# Reshaping a minibinder for a DUF2336 protein, one side chain at a time

Our target is a DUF2336 domain-containing protein from an Armatimonadota bacterium, or possibly one domain of it: MAGRRHTPLDAETMAEVILAHCLEPEDGALAEMLREALLTDAAAAREAIQRPEVQVALALRISATAEPALAMTALLLRTLRQVDPVAAAAVVAECDVGALARTLSYVVDYSAQQVNLLARVYSCNPQVGQRIFARCGTLLKEFLAQSSFPYLDLPEDLIADVERWKERG

We start from this minibinder of 86 residues: PREALEKLKKLNFSELSPEEMEEVLKVFIKLYRKYRKVDEEWFDMLYDDGNLSEEEYKEFEEFEKEYEDFLEVFKEFLKERLKKLR

Structure prediction before any mutation:
């Protein structure tokens, strides 16, 4: 080992880190530490997120997101996709669509954060994104239809679903 | 699903072999998928109608409590699995 500032994590230790994060209360500092670990030791992260218990724990964490955590949840999804797009799709496939649709639909004020989170779900797994979109309230869909979000890298499937919704009404 | 949840609650997770941990994990995941599907169905009813009868509202509340209880038991299992990784 180099013995300086960083010793690479192995996959078992990375799985441990992920599980511990998912089982702890939400904390921005811990969330940033997890993101840094996943990107620094990407090979170990890629192997760890193949484990069923890790995938479900991540899905539970993502599904439990709330208004103050939307940005951290979106960042986690982007990070997972960067590490392993196939595993990210599998994690999102385990998410609770009902819980996510409720959280995205029932906020005090709509903002780019809801759109970004939905966009990141679509990026990981468009089929799950579409199930969430179908279950979101009219107010969120109107917000999507009436606003422009060029800085969020909206997935083509989300853009198409918003356009399709506009044509119905 | 309640019956399966009650069976899981009777297990002593700390006494499970590695093979038993994997089998119990599969049961938790399968049950989670069932609860998630039912929760999604309740959300669809609430979205489409917006007004539940008193009986439907009571049924929804009972389901949500059961689902919350399941998620807590599942978290307990995952914590025990984490201890065994260390």
């Amino acid at each position: 080992m180099a013995g300086r500032r960083h010793t690479p994590l192995d996959a078992e230790t990375m799985a441990e880190v992920i599980l511990a994060h998912c089982l702890e209360p939400e904390d921005g500092a811990l969330a940033e530490m997890l993101r840094e670990a996943l990107l620094t030791d990407a090979a170990a992260a890629r192997e760890a997120i193949q484990r069923p218990e890790v995938q479900v724990a991540l899905a539970l964490r993502i599904s439990a997101t709330a208004e103050p955590a939307l940005a951290m949840t979106a960042l986690l999804l982007r990070t997972l996709r960067q590490v392993d797009p196939v595993a990210a799709a599998a994690v999102v496939a385990e998410c609770d669509v009902g819980a996510l649709a409720r959280t995205l639909s029932y906020v005090v004020d709509y903002s780019a954060q809801q759109v970004n989170l939905l966009a990141r779900v679509y990026s990981c797994n468009p089929q799950v994104g579409q199930r969430i979109f179908a279950r979101c309230g009219t107010l969120l869909k109107e917000f999507l239809a009436q606003s422009s979000f060029p800085y969020l890298d909206l997935p083509e499937d989300l853009i198409a679903d918003v356009e399709r919704w506009k044509e119905r009404g | 699903p309640r019956e399966a949840l009650e069976k899981l609650k009777k297990l002593n997770f700390s006494e499970l072999s590695p093979e038993e941990m994997e089998e119990v994990l599969k049961v938790f995941i399968k049950l989670y998928r069932k609860y998630r599907k039912v929760d999604e169905e309740w959300f669809d009813m609430l979205y489409d109608d917006g007004n539940l009868s008193e009986e439907e509202y009571k049924e929804f509340e009972e389901f949500e409590k059961e689902y919350e209880d399941f998620l807590e038991v599942f978290k307990e299992f995952l914590k025990e699995r984490l201890k065994k990784l260390r």

The site is mostly helical. On one side, the target offers a hydrophobic patch made of Leu19, Ala20, Leu23, Val56 and Leu60, bordered by Glu12, Glu16, Arg51 and Glu53. On the other, it presents the acidic Glu94 and Asp96 alongside the basic Arg102, Arg131 and Arg135. The binder lies across this surface with its second and third helices.

Every structure and outcome here comes from a structure prediction model, and nothing has been measured in the lab. We compare each variant with the working design, meaning the best one so far, which at first is the starting sequence.

## L71F

We begin in the binder's third helix with L71F, and predicted affinity is lower. The original leucine only grazes the target's Leu60, whereas phenylalanine rests firmly against it.

More hydrophobic contact sounds attractive, so the contacts alone do not explain the result. Perhaps the larger, stiffer ring is hard to accommodate between the helices. We keep the leucine.

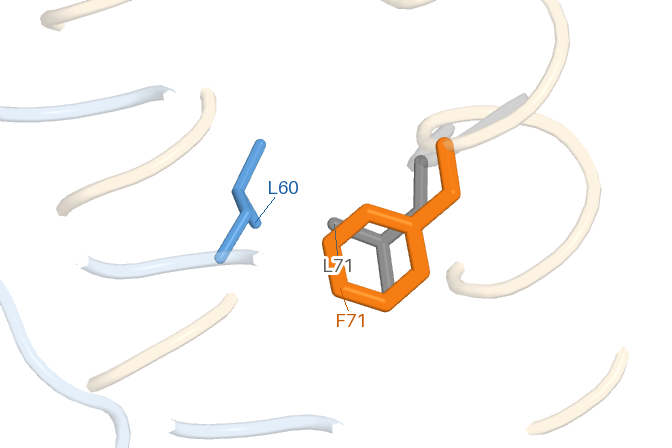
The L71F swap beside the target's Leu60, with the old side chain in gray, the new one in orange and the target residue in blue. Throughout, dashed lines are the polar contacts of just the one model drawn; only those that persist from model to model count as bonds in the text.

## R36W

Over in the second helix, R36W leaves predicted affinity about where it was. The binder's Arg36 lies against the target's Glu94 and Asp96, forming a salt bridge to the Glu94 side chain and a hydrogen bond to its backbone.

Tryptophan keeps only the contact with Asp96, and the binder's Asp39 now leans on that target residue too. The broad ring may make up for the lost polar bonds, but there is no net gain, and arginine stays.

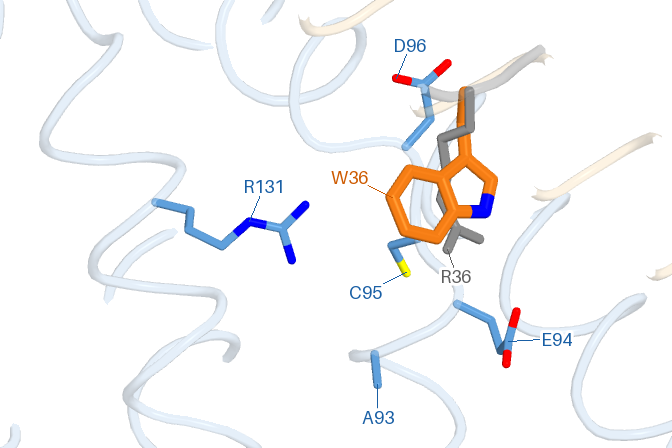
R36W, shown with target residues Ala93, Glu94, Cys95, Asp96 and Arg131.

## F43Y

Further along the same helix, F43Y is predicted to be harmless, though no improvement. The binder's Phe43 sits against the target's Ala101, Arg102 and Arg135, and tyrosine retains just the Arg102 contact.

Arginine has a long stem and a flat, charged tip, both good partners for an aromatic ring. Either ring seems able to fill that role, with no evident benefit from the hydroxyl. We continue with phenylalanine.

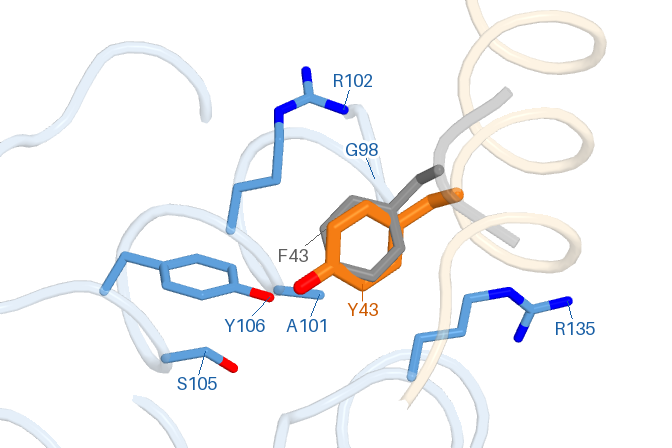
F43Y among target residues including Ala101, Arg102, Tyr106 and Arg135.

## E40F

With E40F, also in the second helix, the variant is far less likely to bind, by the model. The binder's Glu40 touches the target's Val97 and Arg135 and makes salt bridges with Arg131 and Arg135.

Phenylalanine still reaches Val97 and Arg135, but a neutral ring cannot form salt bridges. The likely lesson is that this basic corner of the target needs a negative charge, and simply covering it is a poor substitute. Glutamate remains.

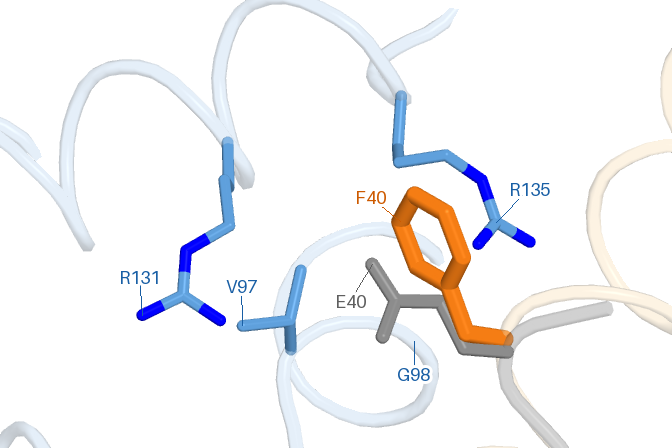
E40F facing the target's Val97, Gly98, Arg131 and Arg135.

## I29L

The swap I29L is predicted to be harmful. From this spot on the second helix, isoleucine and leucine both contact the target's Pro52 and Val56, so the immediate partners offer no explanation.

Elsewhere, the binder's Asp39 loses its salt bridge to the target's Arg102. Moving the branch point of the side chain might shift how the helix sits, although that is only a guess. The working design keeps isoleucine.

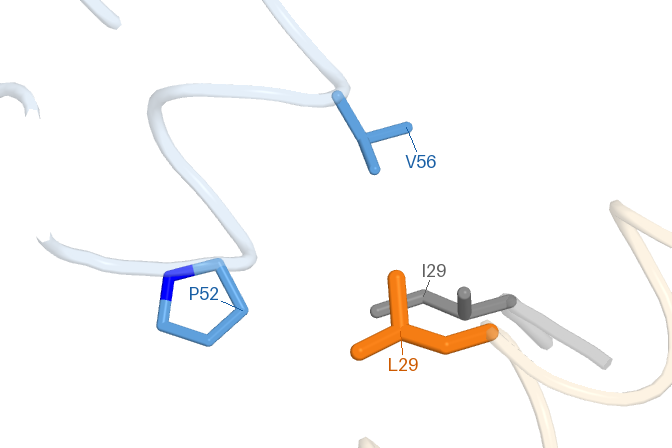
I29L next to Pro52 and Val56 of the target.

## D39W

Next comes D39W, for which predicted affinity is much lower. The binder's Asp39, on the second helix, has mixed surroundings: it forms a salt bridge with the target's Arg102, but also sits near the negative charge of the target's Asp96.

Tryptophan removes both the attraction and the repulsion, and makes only glancing contact with the target's Asp96, Gly98, Ala99 and Arg102. It appears that a bulky ring finds no good seat in this polar spot. We set the variant aside.

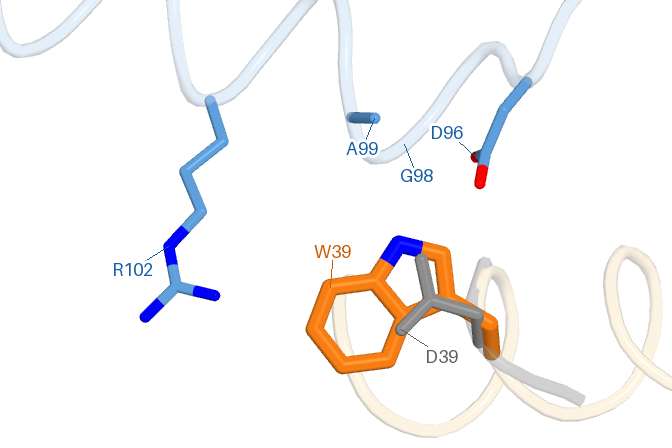
D39W with the target's Asp96, Gly98, Ala99 and Arg102.

## D39N

At the same position, D39N is predicted to be helpful. Asparagine is about the size of aspartate, but it is neutral and can donate a hydrogen bond. Where like charges sat close together, the binder now has a hydrogen bond to the target's Asp96.

Position 39 gives up its salt bridge to the target's Arg102, which pairs with the binder's Glu64 instead. The target's Arg135 also exchanges contact with the binder's Phe43 for contact with its Asp44. Since tryptophan removes the charge too, neutrality alone cannot be the answer; a compact, polar partner for Asp96 probably matters. D39N enters the working design.

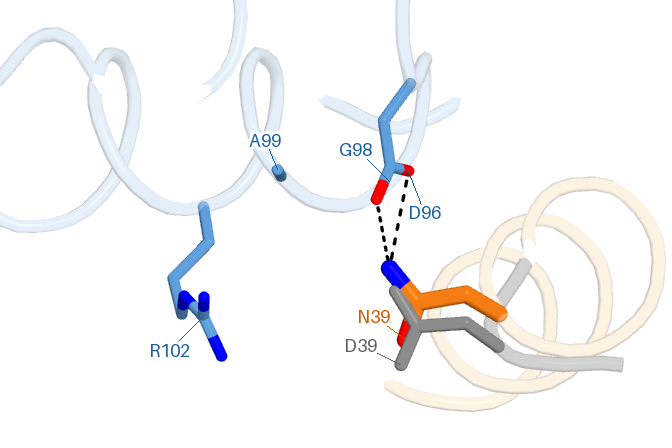
D39N and the surrounding target residues Asp96, Gly98, Ala99 and Arg102.

## S17T

Adding S17T makes no real difference to predicted affinity. The position lies in a binder loop, where neither serine nor threonine has any lasting contact with the target.

A contact between the binder's Lys75 and the target's Leu23 drops away, apparently at little cost. A neutral result is reasonable for a conservative swap away from the interface, and we leave serine in place.

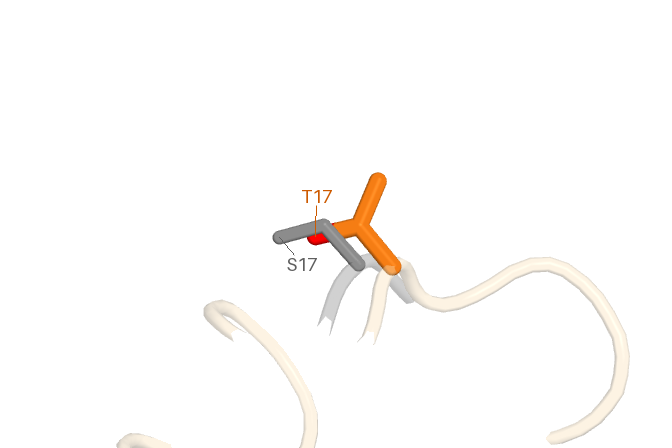
S17T in the binder, with no target residue near enough to be drawn.

## L85R

Near the end of the third helix, L85R makes the design more likely to bind, by the model. Leucine rests against the target's Glu16, setting a hydrocarbon beside an acid. Arginine instead reaches the target's Glu12 and forms a salt bridge.

That pairing plausibly outweighs a drawback: the binder's Arg85 and Arg81 are now both near the target's positive Arg51. Farther off, the binder's Glu40 gains a backbone hydrogen bond with the target's Arg135, and the binder's Ile29 loses touch with the target's Pro52, so the effect may not be purely local. We carry L85R forward with D39N.

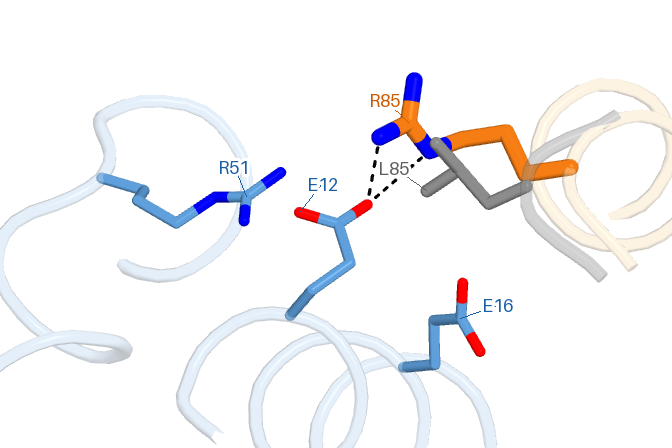
L85R near the target's Glu12, Glu16 and Arg51.

## E40R

Back on the second helix, E40R is predicted to be very harmful. Glutamate's salt bridges to the target's Arg131 and Arg135 give way to a positive charge beside those same arginines. The new side chain still touches Arg135, but the backbone hydrogen bond and the contact with the target's Val97 disappear, and the binder's Asp44 comes away from Arg135.

Taken with E40F, this points to the negative charge as the important feature, since neutral and positive replacements both fare badly. The binder keeps Glu40.

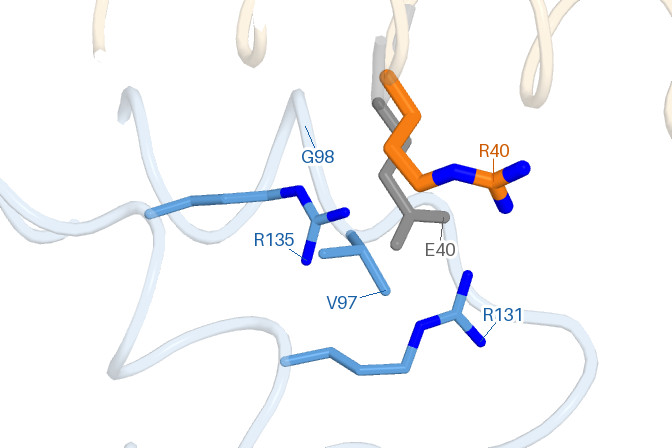
E40R opposite target residues Val97, Gly98, Arg131 and Arg135.

## G50Q

The G50Q variant is about as likely to bind as the working design, by the model. Neither glycine nor glutamine engages the target consistently from this binder loop.

Glycine sometimes allows a turn that other residues cannot make, but this loop seems to tolerate a side chain. With nothing gained, the swap is not kept.

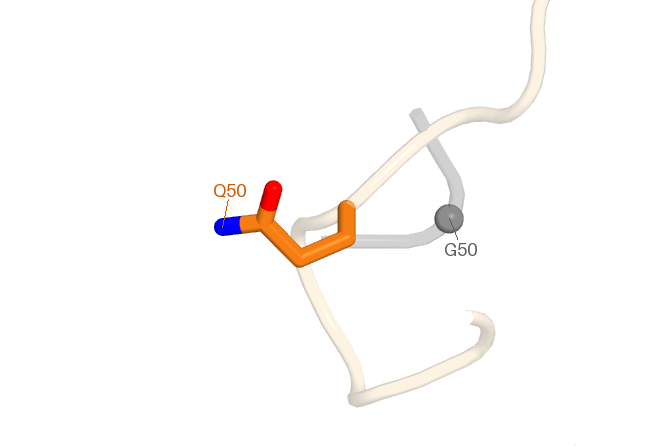
G50Q in the binder, too far from the target for any of its residues to appear.

## K75Y

Predicted affinity holds roughly steady with K75Y, in the third helix. Lysine lies against the target's Leu23, and tyrosine does the same. Presumably either lysine's carbon chain or an aromatic ring gives that leucine adequate cover.

The binder's Arg85 also picks up a salt bridge with the target's Glu16, yet the variant is no better overall. Lysine stays.

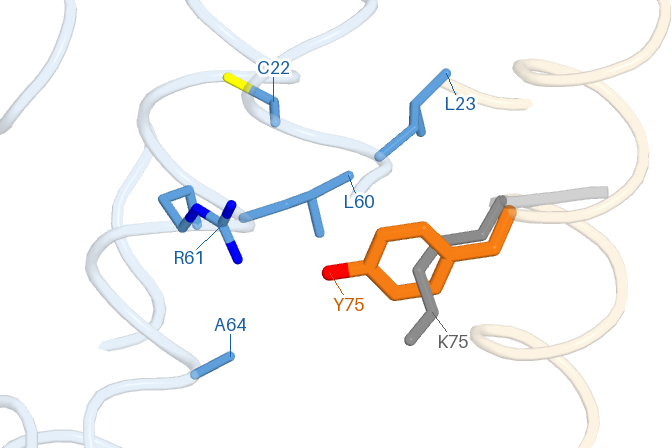
K75Y alongside the target's Cys22, Leu23, Leu60, Arg61 and Ala64.

## L82A

By the model, L82A leaves the design less likely to bind. The binder's Leu82 projects from the third helix and nestles against the target's Glu16, Leu19 and Ala20. Alanine is too short to maintain any of those contacts.

Elsewhere, the binder's Ile29 and Arg81 settle against the target's Pro52 and Glu53, respectively, while the binder's Glu40 loses its backbone hydrogen bond. The simplest reading is that this hydrophobic patch needs a side chain large enough to cover it. We retain leucine.

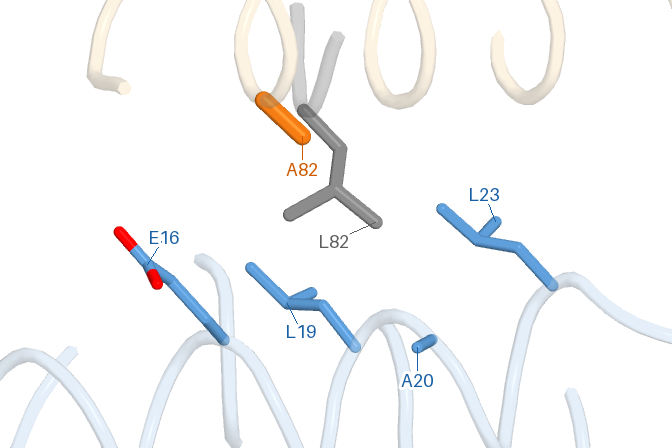
L82A with target residues Glu16, Leu19, Ala20 and Leu23.

## R81Y

One position earlier, R81Y is predicted to be harmless but brings no advantage. The binder's Arg81 forms a salt bridge with the target's Glu53 while sitting near the like charge of the target's Arg51.

Tyrosine gives up both interactions and lays its ring against Glu53, which now pairs with the binder's Arg85. The binder's Lys75 also slips off the target's Leu23. These gains and losses may simply cancel, and the working design is unchanged.

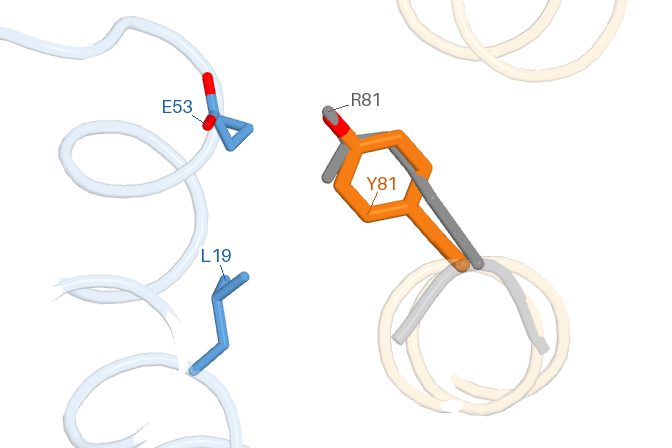
R81Y beside the target's Leu19 and Glu53.

## F43L

Returning to the second helix, we find that predicted affinity is lower with F43L. Leucine touches the target's Gly98 and Arg102, just as phenylalanine does in the working design. Much of the change is around the target's Arg135, which loses its backbone hydrogen bond with the binder's Glu40 and its contact with the binder's Asp44, while gaining a hydrogen bond from the binder's Tyr47.

Tyrosine is tolerated here in the starting design, which suggests that a flat aromatic ring suits this arginine-lined surface better than a branched chain. We keep phenylalanine.

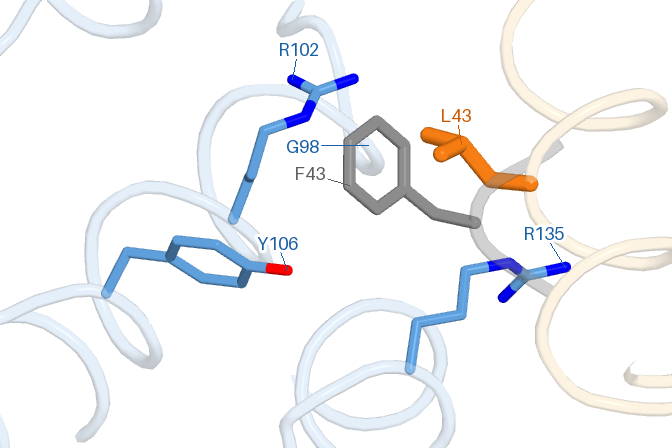
F43L amid the target's Gly98, Arg102, Tyr106 and Arg135.

## The final design: D39N+L85R

The best design overall carries D39N+L85R: PREALEKLKKLNFSELSPEEMEEVLKVFIKLYRKYRKVNEEWFDMLYDDGNLSEEEYKEFEEFEKEYEDFLEVFKEFLKERLKKRR

Its predicted affinity is much higher than that of the starting design, and the model is confident about the interface.

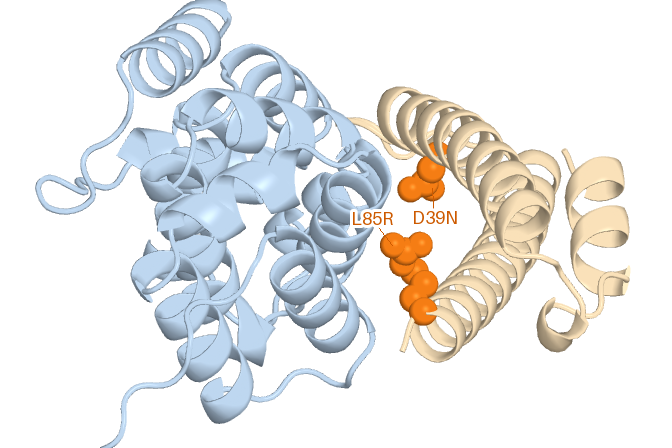
The whole final complex, with the target in pale blue, the binder in pale orange and the side chains changed by D39N+L85R as orange spheres.

So what does this target want from a binder? On its charged side, the predictions favor an acid at binder position 40, facing the target's Arg131 and Arg135, and a small, neutral hydrogen-bonding residue at 39, facing its Asp96. They also favor an aromatic ring at binder position 43 against the target's Arg102 and, at the far end, an arginine at 85 that can reach the target's Glu12.

Over the hydrophobic patch, the predictions favor keeping the binder's Ile29 against the target's Val56, and its Leu82 against the target's Leu19 and Ala20. The binder's Tyr32, Phe74 and Leu78 also cover this patch, though no variant tests them. Binder positions 36, 75 and 81 accept the aromatic residues tried, and loop positions 17 and 50 are indifferent to their swaps.

The changes to avoid in the binder, by the model, are above all a neutral ring or a positive charge at 40 and a bulky ring at 39. Smaller predicted penalties come from leucine at 29 or 43, phenylalanine at 71 and alanine at 82.